The target was a bacterial BrnT family toxin.

Target sequence: MEKITRFEWDARNVGHIARHGVRPEETEEAFFGGPLFRRARKSLKAVFGRTDAGRYLFVVFVVKPGGVVRVVTARDMTAAERRYYRRDKEGLRDAEERVAGV

Starting nanobody, numbered sequentially along the chain: QVQLVESGGGVVQAGGSLRLSCAASGSTSNIDAMAWYRQAPGNVRRLVAAIASRNGYTNYEDSVRGRFTISRDNAENTVSLQMNSLKPEDTAIYYCNVALADYDGSGDDDSWGQGTQVTVSS

Predicted complex (target, then binder):
Amino acid sequence: MEKITRFEWDARNVGHIARHGVRPEETEEAFFGGPLFRRARKSLKAVFGRTDAGRYLFVVFVVKPGGVVRVVTARDMTAAERRYYRRDKEGLRDAEERVAGV
Amino acid sequence: QVQLVESGGGVVQAGGSLRLSCAASGSTSNIDAMAWYRQAPGNVRRLVAAIASRNGYTNYEDSVRGRFTISRDNAENTVSLQMNSLKPEDTAIYYCNVALADYDGSGDDDSWGQGTQVTVSS
Repeated sequence: MEKITRFEWDARNVGHIARHGVRPEETEEAFFGGPLFRRARKSLKAVFGRTDAGRYLFVVFVVKPGGVVRVVTARDMTAAERRYYRRDKEGLRDAEERVAGV
Repeated sequence: QVQLVESGGGVVQAGGSLRLSCAASGSTSNIDAMAWYRQAPGNVRRLVAAIASRNGYTNYEDSVRGRFTISRDNAENTVSLQMNSLKPEDTAIYYCNVALADYDGSGDDDSWGQGTQVTVSS
């Protein structure tokens, strides 16, 4: 995946994520707050991440040429997703230790 | 199709206030959000504020947060922008915009107003 160079916002995706009480700023934070990236359907990607204030977000996005991220939707994680994230983050911590030990 | 009618622009001294209004008519049942954008001379059009139709959640550009208030009149599909403590850097053409509840996020052009000039003199 290309390095993220910027986020694409407009009234459309701002309005869409507002349905879930999520701001563009919080959505961007989730990409850098302990992110757990996953593939979604078709060309969509997903990230489970935490905001600076500690919210647990699930974000669906596409990556456009030049490392431009367009957010499709963003919402709070469900309880099951938070449990998954926390378990996988512990596993991810183990993986990070292995990489660091190389 | 959605038609947008803007009003409220003008010339004001720094520190002053203006209230912009935009009424949407036509096929308005699918409006997902209403917003104001602005374009200063030599710059691209940028989002100023948005308000979601469903829950009234708002979002503001950082430079206007605390000074501008976007609001919506549900009965008339009207969005307003109350602009307080105006500064010369707020000088721009202000555009009303609606985003329709979209089927696939294709980036189709949404409806735009003609724009209304706001000029803040120092």

Every structure and every verdict on binding here came from computation, not from measurement.

The first candidate carried Y57V in the nanobody's CDR2 loop, where the tyrosine lay against the target's A18, V22 and R23. It was expected to be a weaker binder than the starting design, which remained the parent sequence, the best design so far. No reliable pose emerged. Valine is hydrophobic but short, and probably could not cover the surface that a flat aromatic ring had spanned.

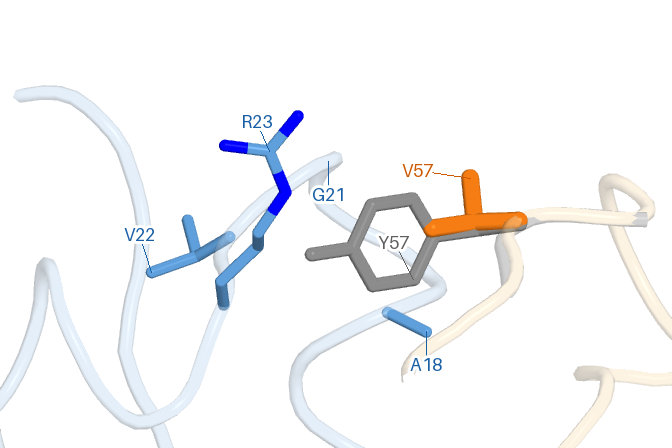
Y57V laid onto the parent's pose, with the old side chain in gray, the new one in orange, and target residues A18, G21, V22 and R23 in blue. Throughout, dashed lines are the polar contacts of just the one model drawn; the discussion ignores those that don't recur across predictions.

In CDR1, D32S replaced an aspartate that rested on the target's R19 and formed a salt bridge with it. The prediction was for a weaker binder, and the aspartate stayed. The complex could not be modelled with confidence, but lost charge was a likely cause: serine can hydrogen-bond to arginine, yet cannot form an ion pair with it.

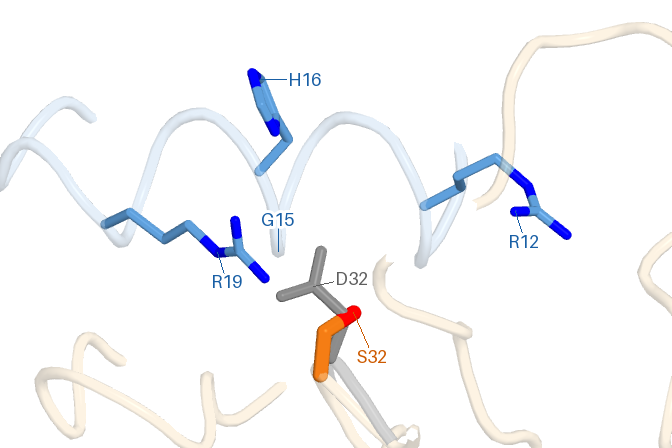
D32S overlaid on the parent's pose, with target residues R12, G15, H16 and R19.

A35I enlarged a CDR1 alanine that sat against the target's A11. This candidate was also expected to bind more weakly and was dropped. Its placement was uncertain, though two alanines in contact suggest a close approach, with little room for a branched isoleucine.

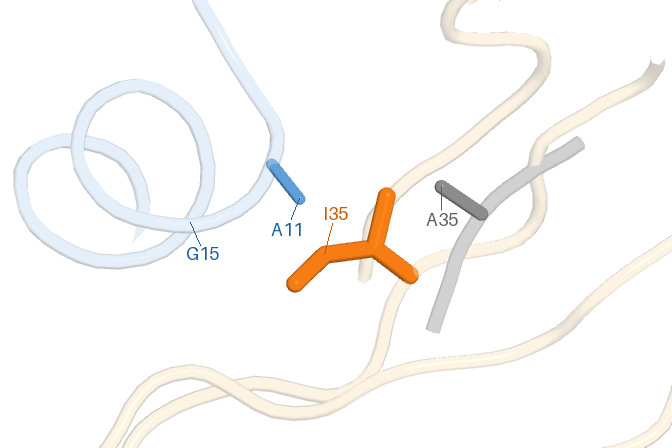
A35I beside target residues A11 and G15.

The next candidate combined A33S, N55L, Y57M and N59I. In CDR1, A33 had grazed the target's A11 and G15. In CDR2, N55 had hydrogen-bonded to the backbone of target A18, Y57 had covered target A18, V22 and R23, and N59 had leaned on target P24. Together the substitutions gave a predicted weaker binder, and none was kept. There was no dependable pose to inspect. Losing the ring at 57 may have mattered, but its effect could not be separated from the others.

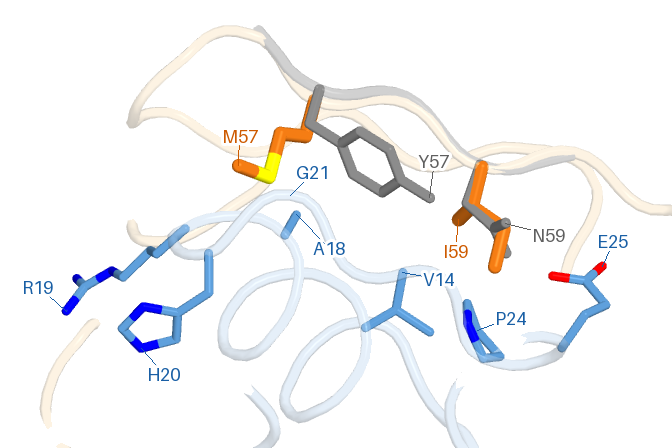
Y57M and N59I laid onto the parent's pose, near target residues including V14, A18, G21 and P24.

D108Q exchanged a CDR3 aspartate, which only brushed the target's R12, for a longer, neutral glutamine. This was expected to be a stronger binder, and it became the parent sequence. Q108 settled against R12, perhaps because its extra methylene let it reach along the arginine's side chain. Nearby contacts shifted too: the binder's D102 and D110, both salt-bridged to R12 at the start, no longer touched the target consistently.

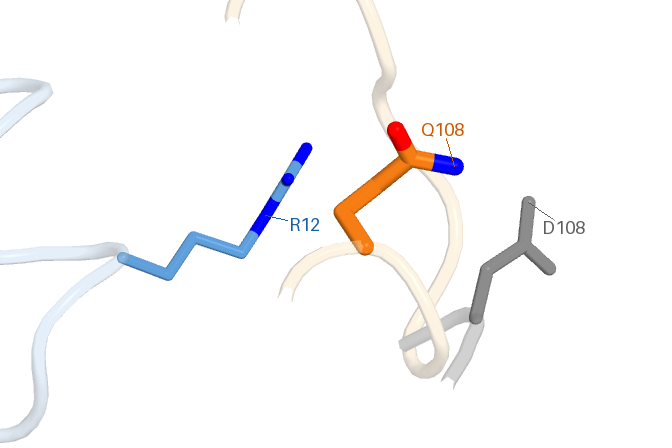
D108Q beside target R12, with the old binder laid onto the new pose.

D102S then replaced one of those disengaged CDR3 aspartates with serine. Compared with the new parent sequence, a weaker binder was expected, so D102 was retained. The candidate had no trustworthy pose, and direct contacts did not explain the result. The aspartate may have helped shape the loop or attracted the target's arginines from a distance.

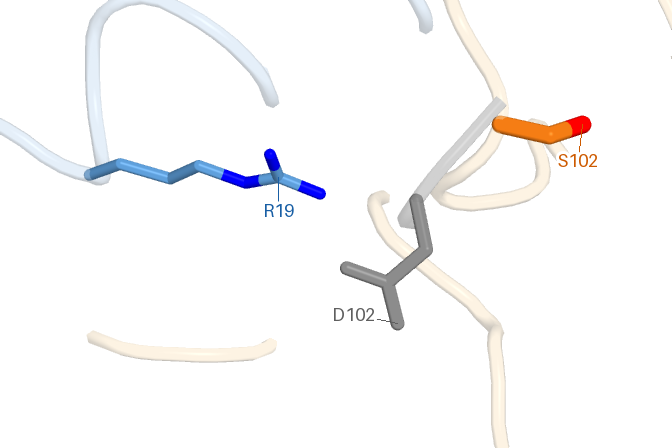
D102S shown with target R19.

Another candidate brought together N55D, Y57R, D102N and D104E. In the parent sequence, N55 touched target A18 and hydrogen-bonded to its backbone, while Y57 lay across target G21, V22 and R23. Neither CDR3 aspartate had a lasting contact. The combination was expected to be a far weaker binder and was discarded. With no clear pose, the cause stayed open, although trading a ring for a positive charge beside target R23 was a plausible contributor.

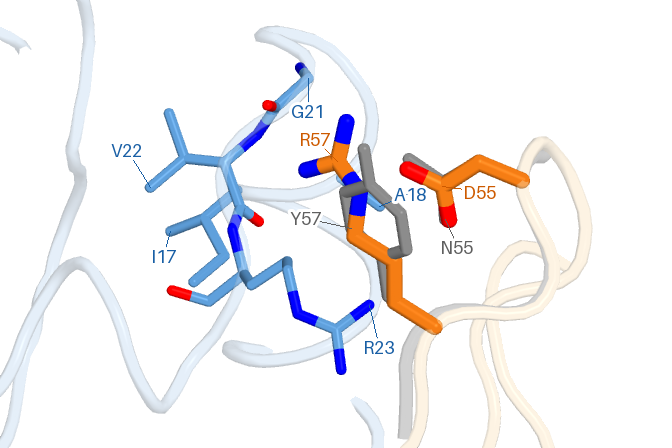
Y57R and N55D overlaid on the parent's pose, with target residues I17, A18, G21, V22 and R23.

N55R changed only the asparagine that bonded to the backbone of target A18. Predicted binding was much weaker, and the parent sequence stood. The arginine could not be placed reliably, but its charge may have been unwelcome next to the binder's own R54, facing a target surface that already carried R19 and R23.

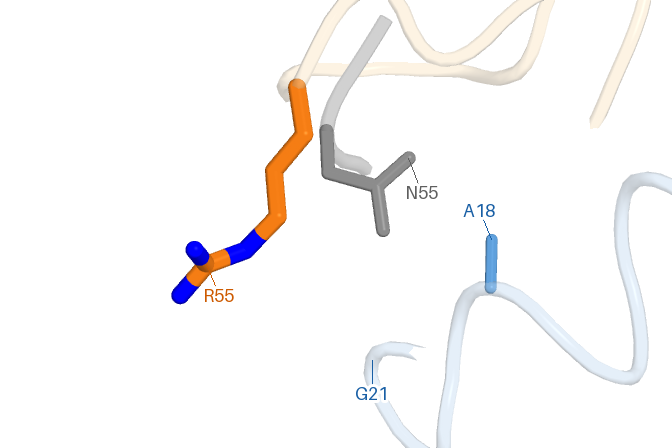
N55R laid onto the parent's pose, beside target residues A18 and G21.

With A52W, tryptophan took the place of a CDR2 alanine that lightly touched the target's V14, G15 and A18. A far weaker binder was expected, and the alanine was kept. No convincing complex was modelled. Those target residues lie along one face of a helix, and a bulky indole probably kept the nanobody from approaching it. A light contact need not mean there is space to fill.

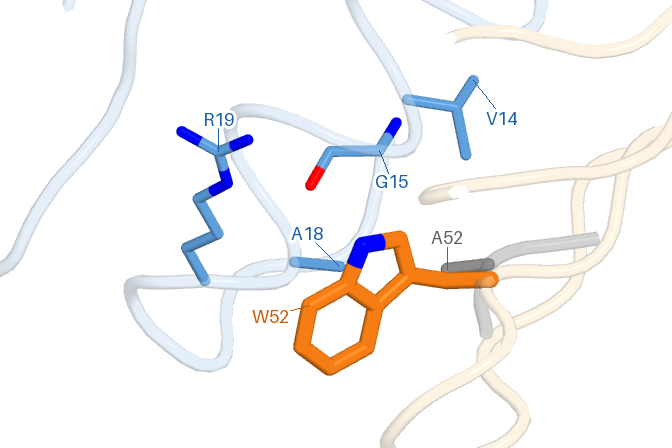
A52W with target residues V14, G15, A18 and R19.

R54Y, N55D, D102G and Q108D arrived together. The binder's R54 had skimmed target A18 and R19, N55 had held the A18 backbone, D102 had lacked a steady partner, and Q108 had rested on target R12. This candidate was expected to bind far more weakly and went no further. Its pose was unresolved. It undid the earlier gain at 108 and added a potentially flexible glycine to CDR3, but no single substitution could be blamed.

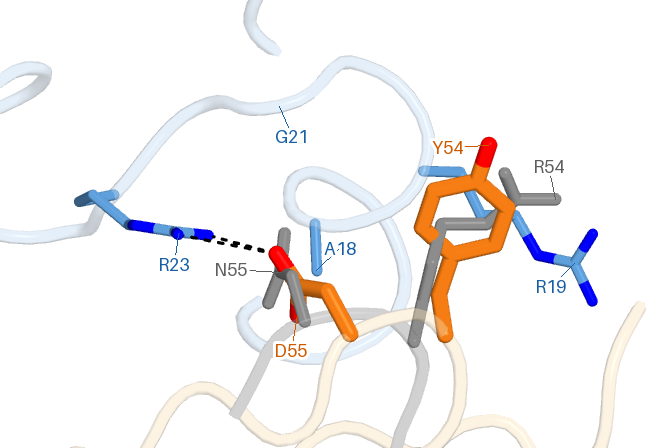
R54Y and N55D with target residues A18, R19, G21 and R23.

The following candidate carried D32E, Y57F, A99V and D110E. Beforehand, D32 touched target G15 and paired with R19, and Y57 covered target G21, V22 and R23. In CDR3, A99 sat against target A11 and R12, while D110 had no stable contact. The result was expected to be a stronger binder, and all four substitutions entered the parent sequence.

E32, F57 and V99 kept their predecessors' partners, E110 formed a salt bridge with target R12, and the backbone of binder A101 gained a hydrogen bond to target R19. Glutamate's longer reach and valine's added bulk may have improved the fit, though the credit belonged to the set. The ring at 57 evidently made its contacts without a hydroxyl.

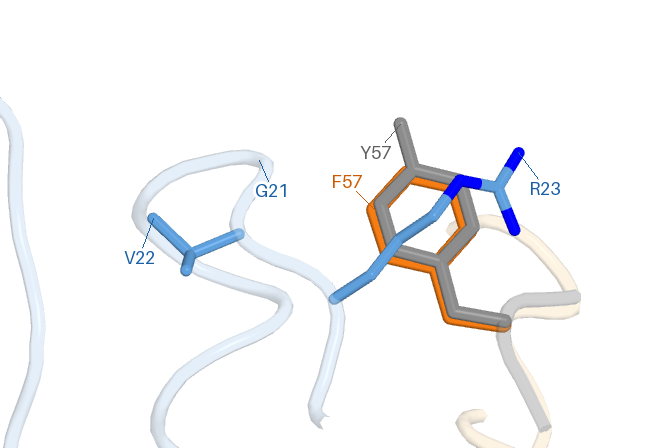
Y57F with target residues G21, V22 and R23.

N59I, this time alone, replaced the CDR2 asparagine lying against the target's W9 and P24. Expected binding was about the same, so the parent sequence kept N59. Isoleucine held both contacts and also reached target V14, while the binder's Y103 lost its contact with target R12. The gain and the loss may have offset each other.

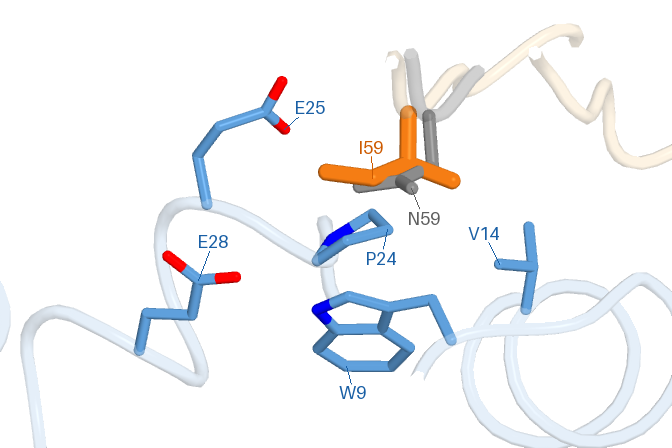
N59I among target residues W9, V14, P24, E25 and E28.

F57R put arginine where phenylalanine had spanned the target's G21, V22 and R23 loop. The candidate was expected to be a much weaker binder and was set aside. It yielded no credible pose. The substitution probably cost the ring's flat packing surface while also bringing a like charge close to R23.

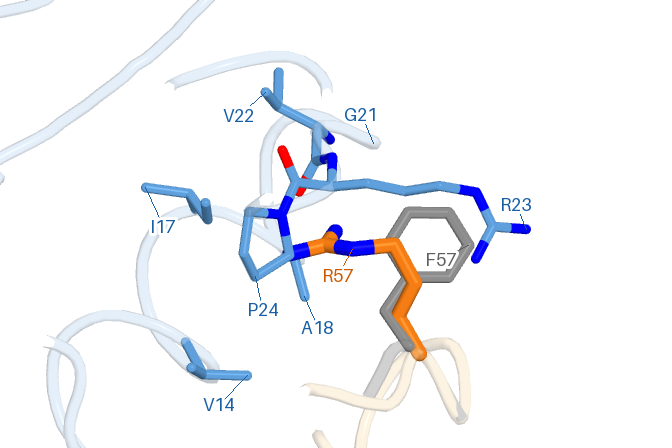
F57R overlaid on the parent's pose, near target residues including A18, G21, V22 and R23.

F57L replaced the same ring, over the same target loop, with an uncharged aliphatic side chain. Here too the expectation was a far weaker binder, and F57 stayed. Although the pose was uncertain, charge repulsion could not explain this loss. Taken with the earlier valine, it suggested that the site needed an aromatic ring's breadth as well as its hydrophobicity.

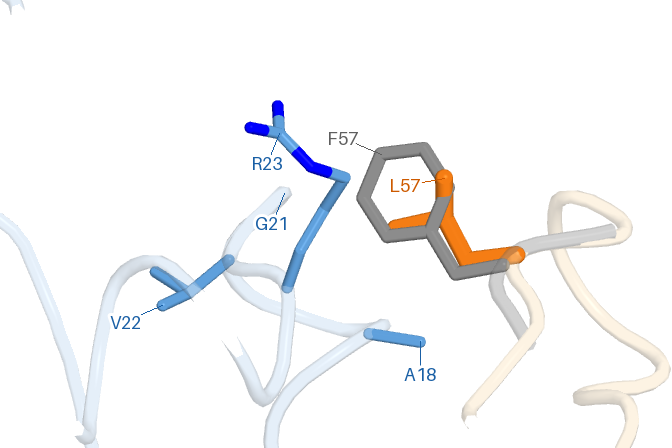
F57L with target residues A18, G21, V22 and R23.

Back in CDR1, E32R reversed the charge of the glutamate that touched target G15 and formed a salt bridge with R19. Far weaker binding was predicted, leaving the parent sequence unchanged. No firm pose was found, but an attraction to R19 had presumably become a repulsion. Like the serine result, this pointed to a need for an acid at 32.

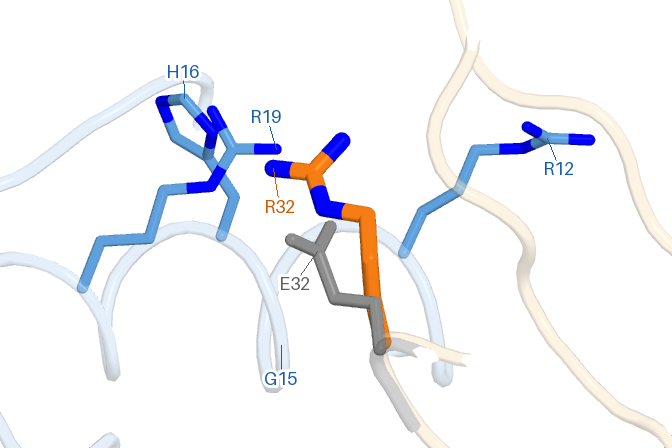
E32R laid onto the parent's pose, with target residues R12, G15, H16 and R19.

G107T added a side chain at a CDR3 glycine that had no persistent contact with the target. Expected to be a stronger binder, this candidate became the parent sequence. T107 only grazed target R12, and the hydrogen bond from the binder's A101 backbone to target R19 disappeared, so the contacts offered little explanation. Threonine allows fewer backbone conformations than glycine and may have steadied the loop.

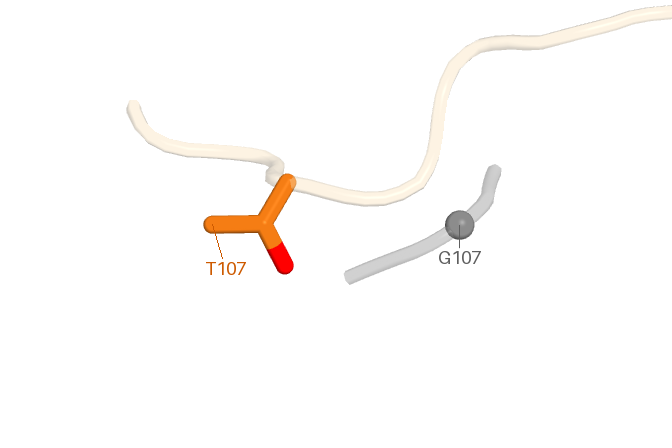
G107T with the old binder laid onto the new pose and no target residue close enough to draw.

N55Y placed a tyrosine at the CDR2 position that hydrogen-bonded to the backbone of target A18. A stronger binder was expected, and the substitution was kept. Y55 gave up that bond and lay against target G21, while the binder's R54 and F57 both settled onto A18. Glycine leaves its backbone exposed to a flat ring, and the added packing probably outweighed the lost bond. This also suggested that arginine's earlier trouble here came from its charge or shape more than its size.

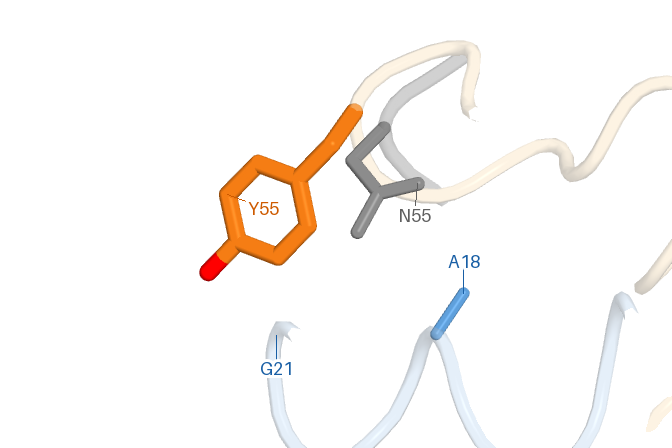
N55Y beside target residues A18 and G21.

That candidate was the best overall. It carried D32E, N55Y, Y57F, A99V, G107T, D108Q and D110E, had a confidently modelled interface, and was expected to be a far stronger binder than the starting design.

Final nanobody: QVQLVESGGGVVQAGGSLRLSCAASGSTSNIEAMAWYRQAPGNVRRLVAAIASRYGFTNYEDSVRGRFTISRDNAENTVSLQMNSLKPEDTAIYYCNVVLADYDGSTQDESWGQGTQVTVSS

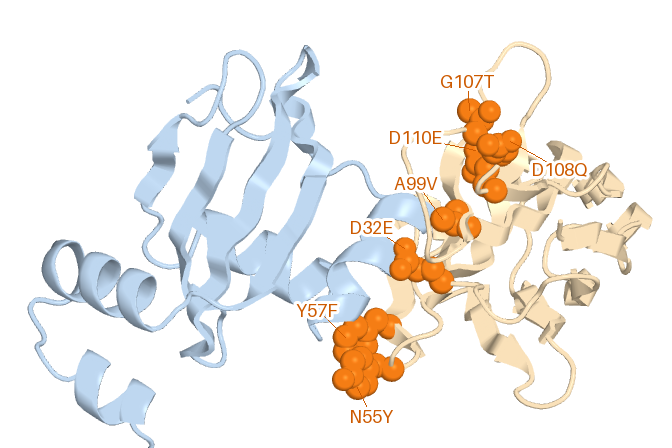
The whole final complex, with the target in pale blue, the binder in pale orange, and side chains that differ from the start as orange spheres.

Against this target, the predictions favored a binder that met the helix's arginines with acids and covered the adjoining loop with rings. Binder E32 paired with target R19, and E110 with target R12, although E110 was never tested alone. Position 57 did best with tyrosine or phenylalanine over target A18 and G21 to R23, and position 55 with tyrosine against G21. In CDR3, glutamine at 108 and threonine at 107 each improved predicted binding, though neither was a main contact in the final model.

Along the target helix, the favored side chains were compact: binder A33 against A11, A50 and A52 against V14, and V99 against A11 and R12. The framework contributed as well, with Y37 hydrogen-bonding to the backbone of target A11 and L47 resting on target W9 and D10. Position 59, over target W9 and P24, accepted either asparagine or isoleucine.

The predictions argued against adding bulk at binder positions 35 or 52, removing the acid at 32 or 102, giving up the ring at 57, and placing arginine at 32, 55 or 57, where it would face a surface already rich in arginines.